User: The target is a MOSC domain-containing protein, with this sequence: MAEVVELHIYPAHGEPGHTLSESMVEPDGLAGDRRKKAAVQVVAAQDVRPETRANVVVSMEPGELAASIGSVLRLGAVELDVTGAPSSCPGVYAAVRVPGTVHLGDPVTVAGPVTDGHTST

The starting design is a 66-residue minibinder: QQQQQQHNELYNRLYKRYLIQRLRERGLHKYAKKAERKAAKGYSVEQLSYFVADALQDADEAEEQQ

The two are predicted to dock like this:
Amino acid sequence: MAEVVELHIYPAHGEPGHTLSESMVEPDGLAGDRRKKAAVQVVAAQDVRPETRANVVVSMEPGELAASIGSVLRLGAVELDVTGAPSSCPGVYAAVRVPGTVHLGDPVTVAGPVTDGHTST
Amino acid sequence: QQQQQQHNELYNRLYKRYLIQRLRERGLHKYAKKAERKAAKGYSVEQLSYFVADALQDADEAEEQQ
Repeated sequence: MAEVVELHIYPAHGEPGHTLSESMVEPDGLAGDRRKKAAVQVVAAQDVRPETRANVVVSMEPGELAASIGSVLRLGAVELDVTGAPSSCPGVYAAVRVPGTVHLGDPVTVAGPVTDGHTST
Repeated sequence: QQQQQQHNELYNRLYKRYLIQRLRERGLHKYAKKAERKAAKGYSVEQLSYFVADALQDADEAEEQQ
């Protein structure tokens, strides 16, 4: 089962980020994060590099995370609408659907329109 | 210990070169030149990573607004 493994905010452009054990996720992004076109950026742990500036690192496989574009990604009680991906960097962009507090270790699931496996084509 | 320290220093030099090359491959030649100057001034992999990451992020966002 996938989980939240790192949380980061980047209050200022070009400045060091901050690693958190929990963060308030507000409608326009993580509390204290600089304002960006995409409210939240999520990356798979396998894809993290020193130059990564994503907010949420998850234990999902990179392909699973990429496949969530167009779906809802749940981080514990927080819900994100996954809207697209950067062209230069790994990960996905997301908008905040349901705000709340996210914590390290929170379960991560893809929760979108569920097609019943018995009747889906 | 000395072998491990030399390995880390080599890794850091190669990674900085890699970061600068990311900017060049993206077509961000002015940023690449600035990154070279920062590396020459002794910026760490971490510091250079912040600069490169934000330049790439800005370029991606600019493309999305077109």

What is the site like?

Model: It is mostly loops. These carry the target's His13 to Pro16, Arg34, Lys36 to Ala38, Arg49 to Glu51, Arg53 and Pro86 to Cys89, while strands supply Gln41 and Tyr93. All structures and outcomes here come from computation, with nothing measured experimentally.

User: Call the best design so far the template. What comes of glutamine in place of its Tyr15, with methionine in place of Leu56?

Model: The starting design has no reliable placement on the target, so neither residue has assignable contacts. The pair underperforms in silico. The variant cannot be placed either, leaving the cause unclear.

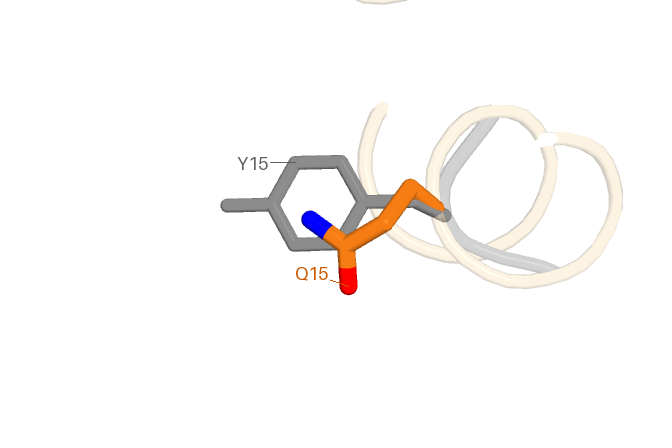
Glutamine in place of Tyr15, with the old binder laid onto the new pose; close-ups show old side chains gray, new ones orange and target residues blue, though none is near enough here. These views use one predicted model apiece and draw its polar contacts as dashes; the discussion ignores those that don't recur across predictions.

User: And glutamine in place of Tyr18, with histidine in place of Asp60?

Model: Again the original contacts are unknown. This step is predicted to be harmful, and there is no dependable pose to explain why.

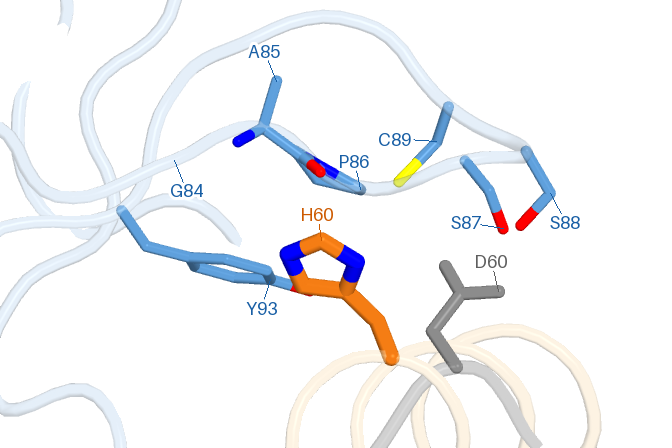
Histidine in place of Asp60, with target Gly84 to Cys89 and Tyr93.

User: What about lysine in place of Arg26 and glutamate in place of Asp60?

Model: Neither old residue has a known partner. The changes are predicted to be harmless but bring no gain, so the template stays. Both preserve charge, and the placement remains uncertain.

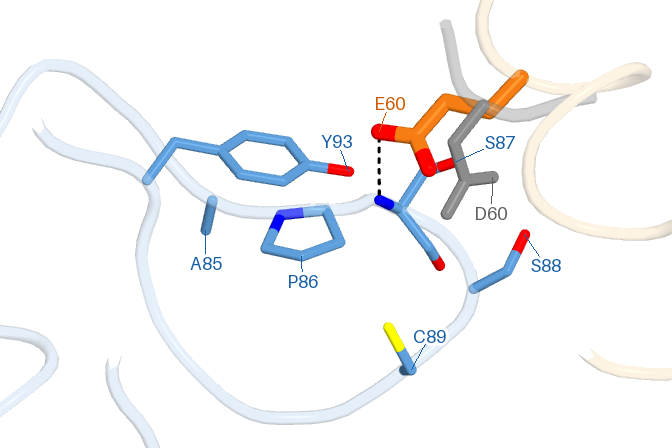
Glutamate in place of Asp60, with target Ala85 to Cys89 and Tyr93.

User: How does valine in place of Arg22 fare?

Model: The arginine's contacts are unresolved, and valine underperforms in silico, still without a trustworthy pose. Losing a long, charged side chain may be the cost.

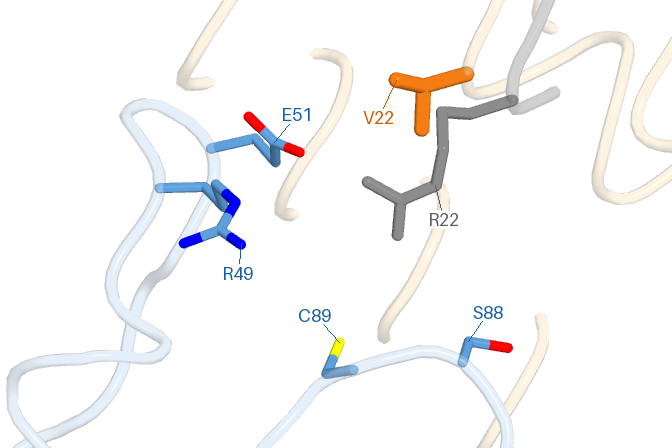
Valine in place of Arg22, with target Arg49, Glu51, Ser88 and Cys89.

User: What about glutamate in place of Gln57 and glutamine in place of Glu64?

Model: Neither starts with defined contacts. The modelled interface improves, and this becomes the template. The binder now has a credible pose, with Glu57 forming a salt bridge to target Arg34 and Gln64 resting against target Tyr93. Moving the negative charge toward that arginine plausibly helps, though this step cannot separate the two changes.

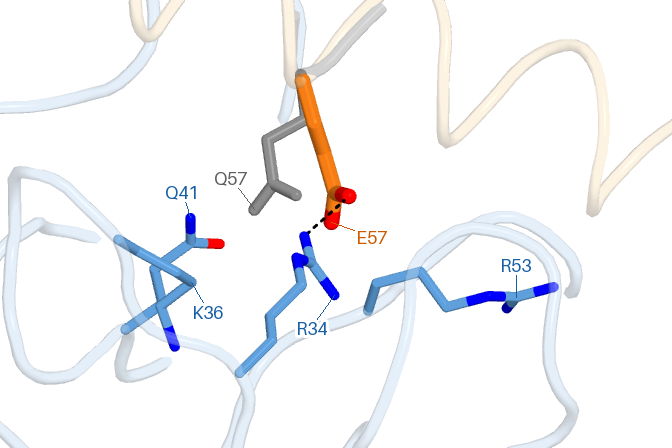
Glutamate in place of Gln57, with target Arg34, Lys36, Gln41 and Arg53.

User: Suppose glutamate goes back in place of Gln64?

Model: The glutamine lies against target Tyr93. Reversing it is predicted to be harmful, and the pose becomes uncertain. Glu57 alone is therefore not enough, and a neutral amide seems to suit position 64 better than an acid.

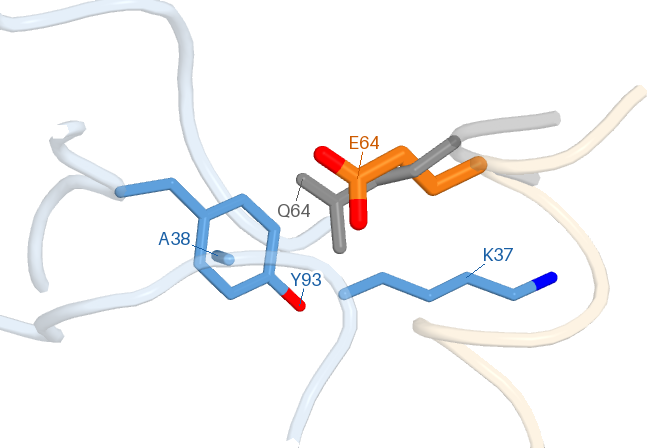
Glutamate in place of Gln64, with target Lys37, Ala38 and Tyr93.

User: What does threonine in place of Arg22 do?

Model: On the target, this arginine makes a salt bridge with Glu51 and a hydrogen bond to the Ser88 backbone, despite the like charge of Arg49 nearby. Threonine underperforms in silico. No reliable pose remains, probably because a short, neutral side chain cannot link those two loops.

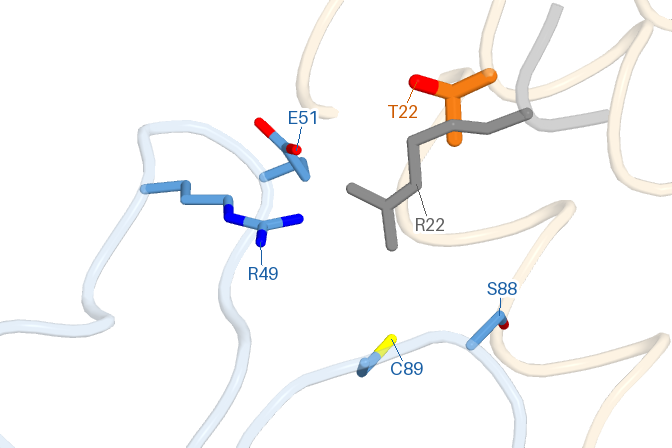
Threonine in place of Arg22, with target Arg49, Glu51, Ser88 and Cys89.

User: And valine in place of Leu56, with aspartate in place of Glu63?

Model: Leu56 touches target Ser88, and Glu63 hydrogen-bonds to target Ser87. The modelled interface deteriorates sharply, losing its defined placement. Both replacements are shorter and less favorable in a helix, so either could loosen the hold on this loop.

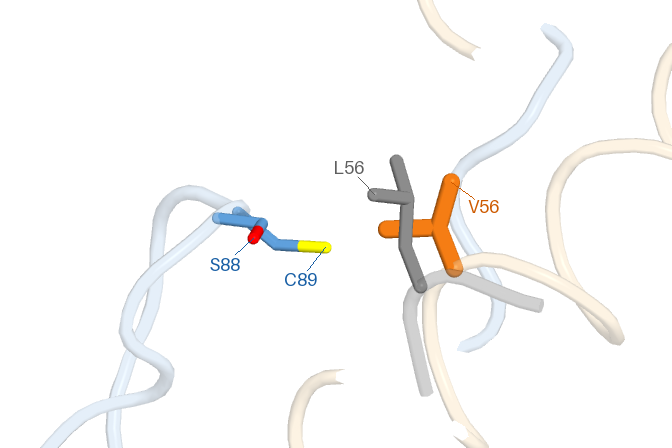
Valine in place of Leu56, with target Ser88 and Cys89.

User: How about asparagine in place of Tyr18 and histidine in place of Arg22?

Model: Tyr18 hydrogen-bonds to target Arg49, while Arg22 links target Glu51 and Ser88. The pair is predicted to be very harmful, and the binder cannot be placed with confidence. Both new residues are polar, but they probably lack the reach for those bonds.

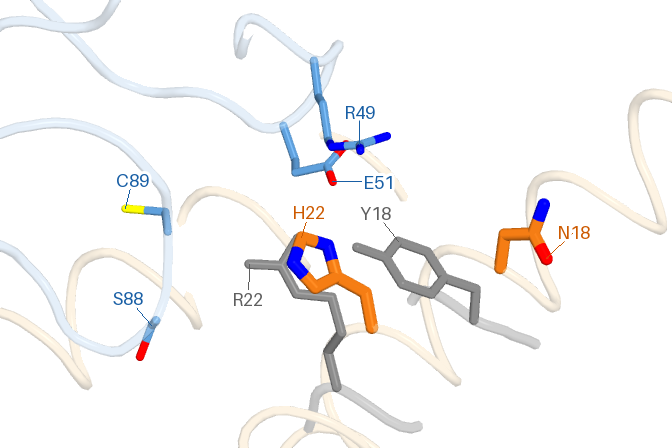
Histidine in place of Arg22 and asparagine in place of Tyr18, with target Arg49, Glu51, Ser88 and Cys89.

User: What happens with arginine in place of Glu63?

Model: The glutamate hydrogen-bonds to target Ser87. With arginine, the modelled interface deteriorates and the pose is unresolved. Arginine cannot accept that bond, and its charge may be unwelcome at a site rich in basic residues.

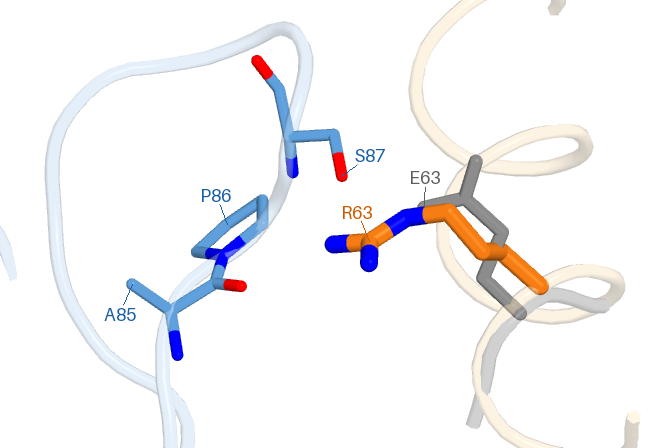
Arginine in place of Glu63, with the variant laid onto the earlier pose beside target Ala85, Pro86 and Ser87.

User: And tyrosine in place of Leu19, with histidine in place of Asp58?

Model: Leu19 leans on target Glu51, and Asp58 hydrogen-bonds to target His13. The variant underperforms in silico and has no dependable pose. Added bulk at 19 or the lost acid at 58 could be responsible.

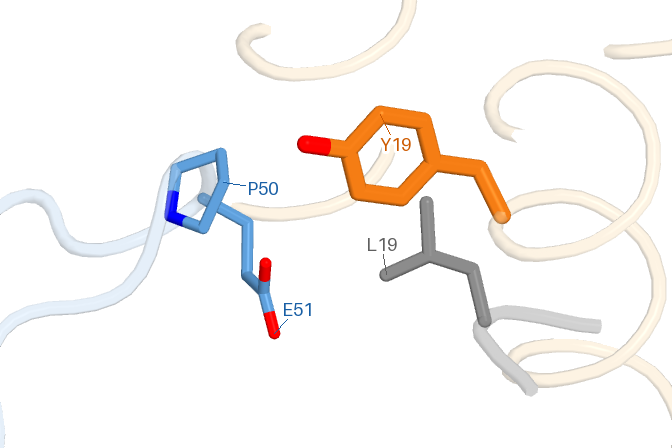
Tyrosine in place of Leu19, with target Pro50 and Glu51.

User: What about leucine in place of Ala53?

Model: The alanine sits against target Glu51 and Arg53. Leucine performs about equally in silico and is not kept. It touches the same pair, while gains and losses elsewhere may cancel: for example, binder Glu57 gains a salt bridge to target Arg53, but binder Tyr15 and Leu19 lose packing contacts.

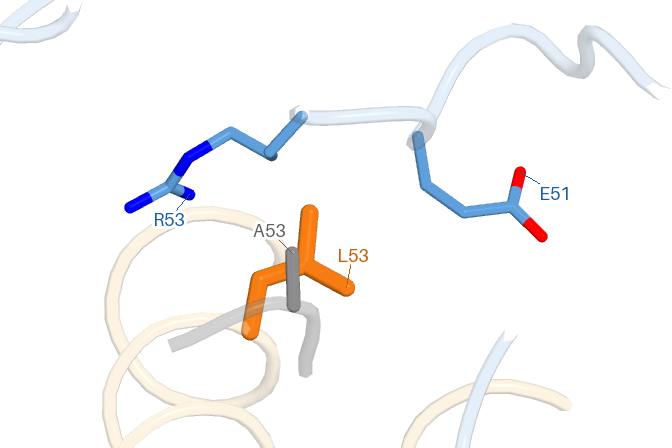
Leucine in place of Ala53, with target Glu51 and Arg53.

User: And glycine in place of Ala53?

Model: Starting from the same contacts with target Glu51 and Arg53, this change is predicted to be helpful and enters the template. Glycine only grazes those residues, but binder Asp58 gains packing against target His13 and a salt bridge to target Arg34. Binder Arg26 gains a hydrogen bond to target Ser87, while binder Leu56 leaves target Ser88. The helix may settle differently, although leucine's tolerance argues against simple crowding.

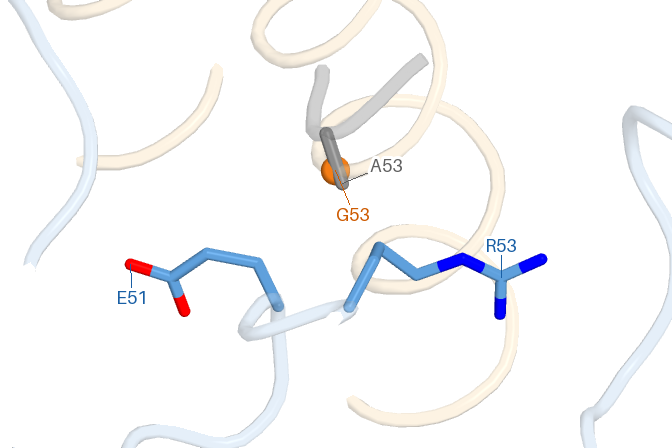
Glycine in place of Ala53, with target Glu51 and Arg53.

User: What follows from glutamate in place of Gln21 and valine in place of Tyr50?

Model: Gln21 has no consistent partner, and Tyr50 lies along target Gly14, Glu15 and Pro16. The variant outperforms the template in silico and replaces it. Valine covers the same residues, Glu21 stays out of steady contact, and binder Arg26 loses its bond to target Ser87. A compact side chain may fit this loop better, or the added negative charge may suit the basic site; the contacts do not settle which.

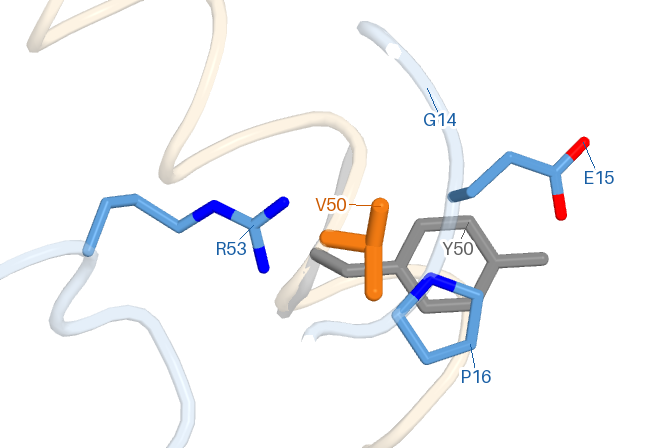
Valine in place of Tyr50, with target Gly14 to Pro16 and Arg53.

User: How about tryptophan in place of Asp54 and tyrosine in place of Leu56?

Model: Asp54 forms salt bridges with target Arg34 and Arg53, touches target His13 and hydrogen-bonds to the target's Gly14 backbone. In this template, Leu56 again meets target Ser88. The modelled interface deteriorates greatly. Tryptophan spreads over the target's Tyr10, Ala12 to Glu15 and Arg34, and tyrosine meets its Ser88 and Cys89. Yet the aspartate's salt bridges vanish, as do the links from binder Arg22 to target Glu51 and from binder Asp60 to target Cys89. Extra packing apparently cannot replace these polar bonds.

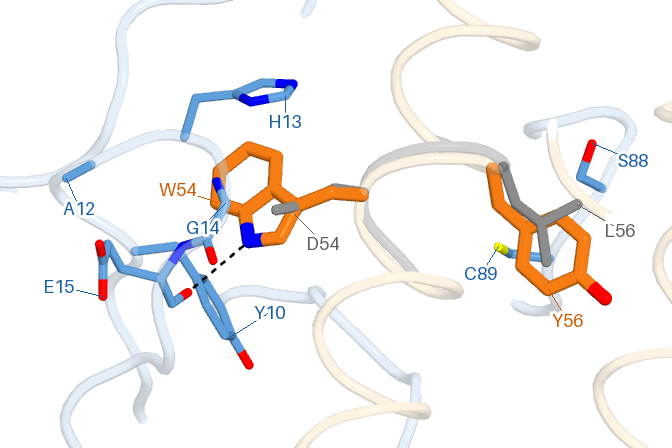
Tryptophan in place of Asp54 and tyrosine in place of Leu56, with target Tyr10, Ala12 to Glu15, Ser88 and Cys89.

User: And leucine in place of Ala35, with lysine in place of Tyr43?

Model: Ala35, in the binder's second helix, and Tyr43, in a loop, make no lasting target contact. The step is predicted to be harmful. Neither replacement engages the target, and new contacts from binder Tyr18 and Val52 to target Glu51 do not explain the decline.

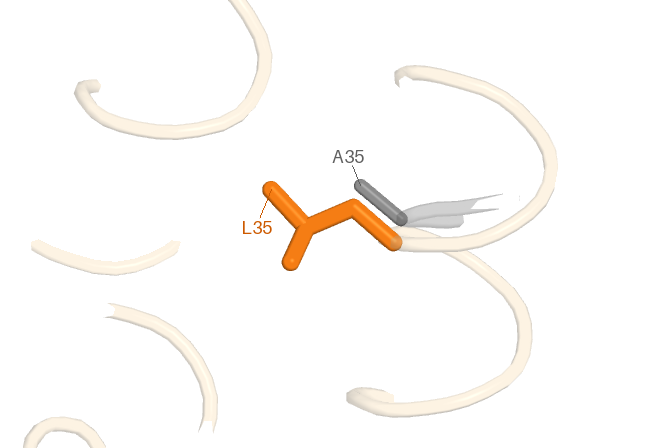
Leucine in place of Ala35, with no target residue near enough to draw.

User: What about aspartate in place of Val50 and asparagine in place of Asp54?

Model: Val50 covers target Gly14 to Pro16, and Asp54 pairs with target Arg34 and Arg53. This combination underperforms in silico. Asp50 hardly reaches the target, while Asn54 keeps the bond to target Gly14 but forms neither salt bridge. Lost packing and lost charge may both matter, even though binder Glu57 picks up target Arg53.

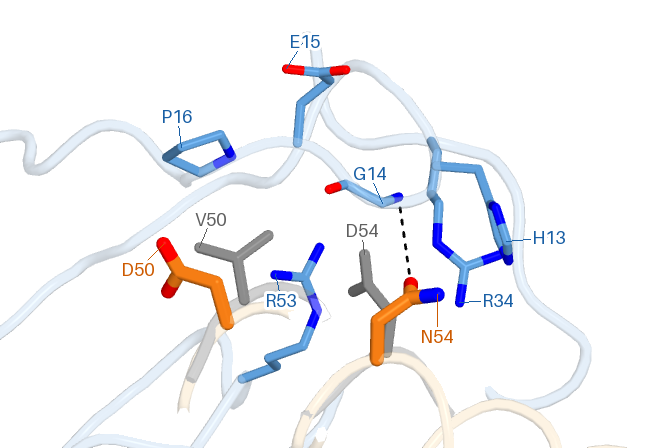
Asparagine in place of Asp54 and aspartate in place of Val50, with target His13 to Pro16, Arg34 and Arg53.

User: What does histidine in place of Gln5 do?

Model: Gln5, early in the first helix, has no stable target contact. The change is predicted to be neutral and is not carried forward. Histidine finds no partner either, which probably explains the result.

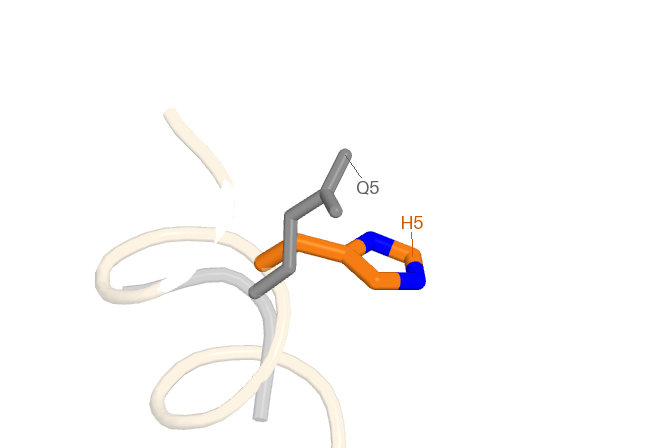
Histidine in place of Gln5, with no target residue near enough to draw.

User: And alanine in place of Arg22, with asparagine in place of Val50?

Model: Arg22 holds target Glu51 and Ser88, and Val50 rests on target Gly14 to Pro16. The variant underperforms by a wide margin in silico. Alanine loses the arginine's contacts, and asparagine trades the loop packing for hydrogen bonds to target Arg53, which the backbone of binder Ser49 also reaches. Those bonds seem too little compensation.

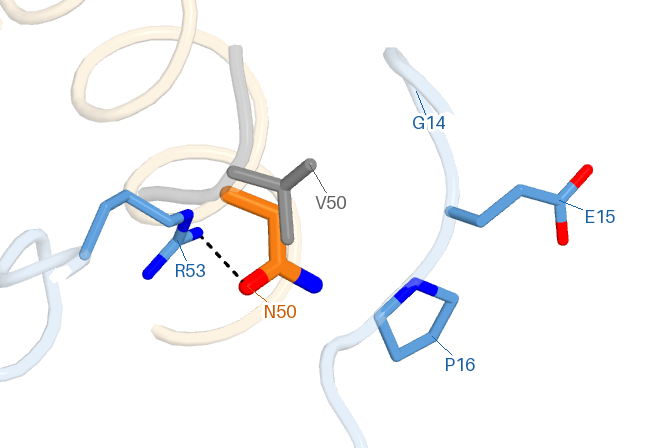
Asparagine in place of Val50, with target Gly14 to Pro16 and Arg53.

User: Which design is best overall?

Model: It carries Glu21, Val50, Gly53, Glu57 and Gln64, far outperforms the start in silico, and has a confidently predicted interface. Its sequence is: QQQQQQHNELYNRLYKRYLIERLRERGLHKYAKKAERKAAKGYSVEQLSVFVGDALEDADEAEQQQ

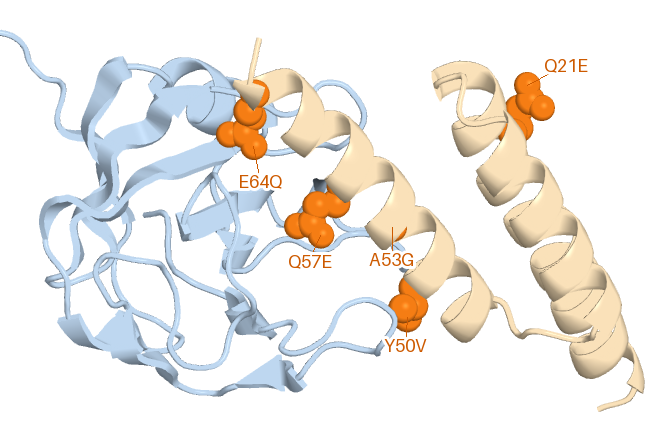
The final complex, with the target pale blue, the binder pale orange and side chains that differ from the start as orange spheres.

User: So what does this target want from a binder?

Model: The predictions favor an acidic face on the binder's third helix. Asp54 pairs with target Arg34 and Arg53, and Glu57 also engages that Arg34. Binder Asp58, Asp60, Glu61 and Glu63 hydrogen-bond, respectively, to the target's His13, Ser88 and Cys89, Lys37 backbone, and Ser87. Position 64 does better as neutral glutamine, against target Lys37 and Tyr93.

Along the same helix, the favored design has compact valine at 50 against target Gly14 to Pro16, glycine at 53, and leucine at 56 against target Ser88, although 50 and 56 are never changed alone. On the first helix, the predictions favor a long, positive Arg22 spanning target Glu51 and Ser88, with binder Tyr15 and Leu19 packing around target Pro50 and Glu51.

They argue against shortening Arg22, reversing the charge at 63 or restoring the acid at 64. Less directly, paired changes warn against small polar residues at 50 and against trading the salt bridges of Asp54 for an amide or aromatic bulk.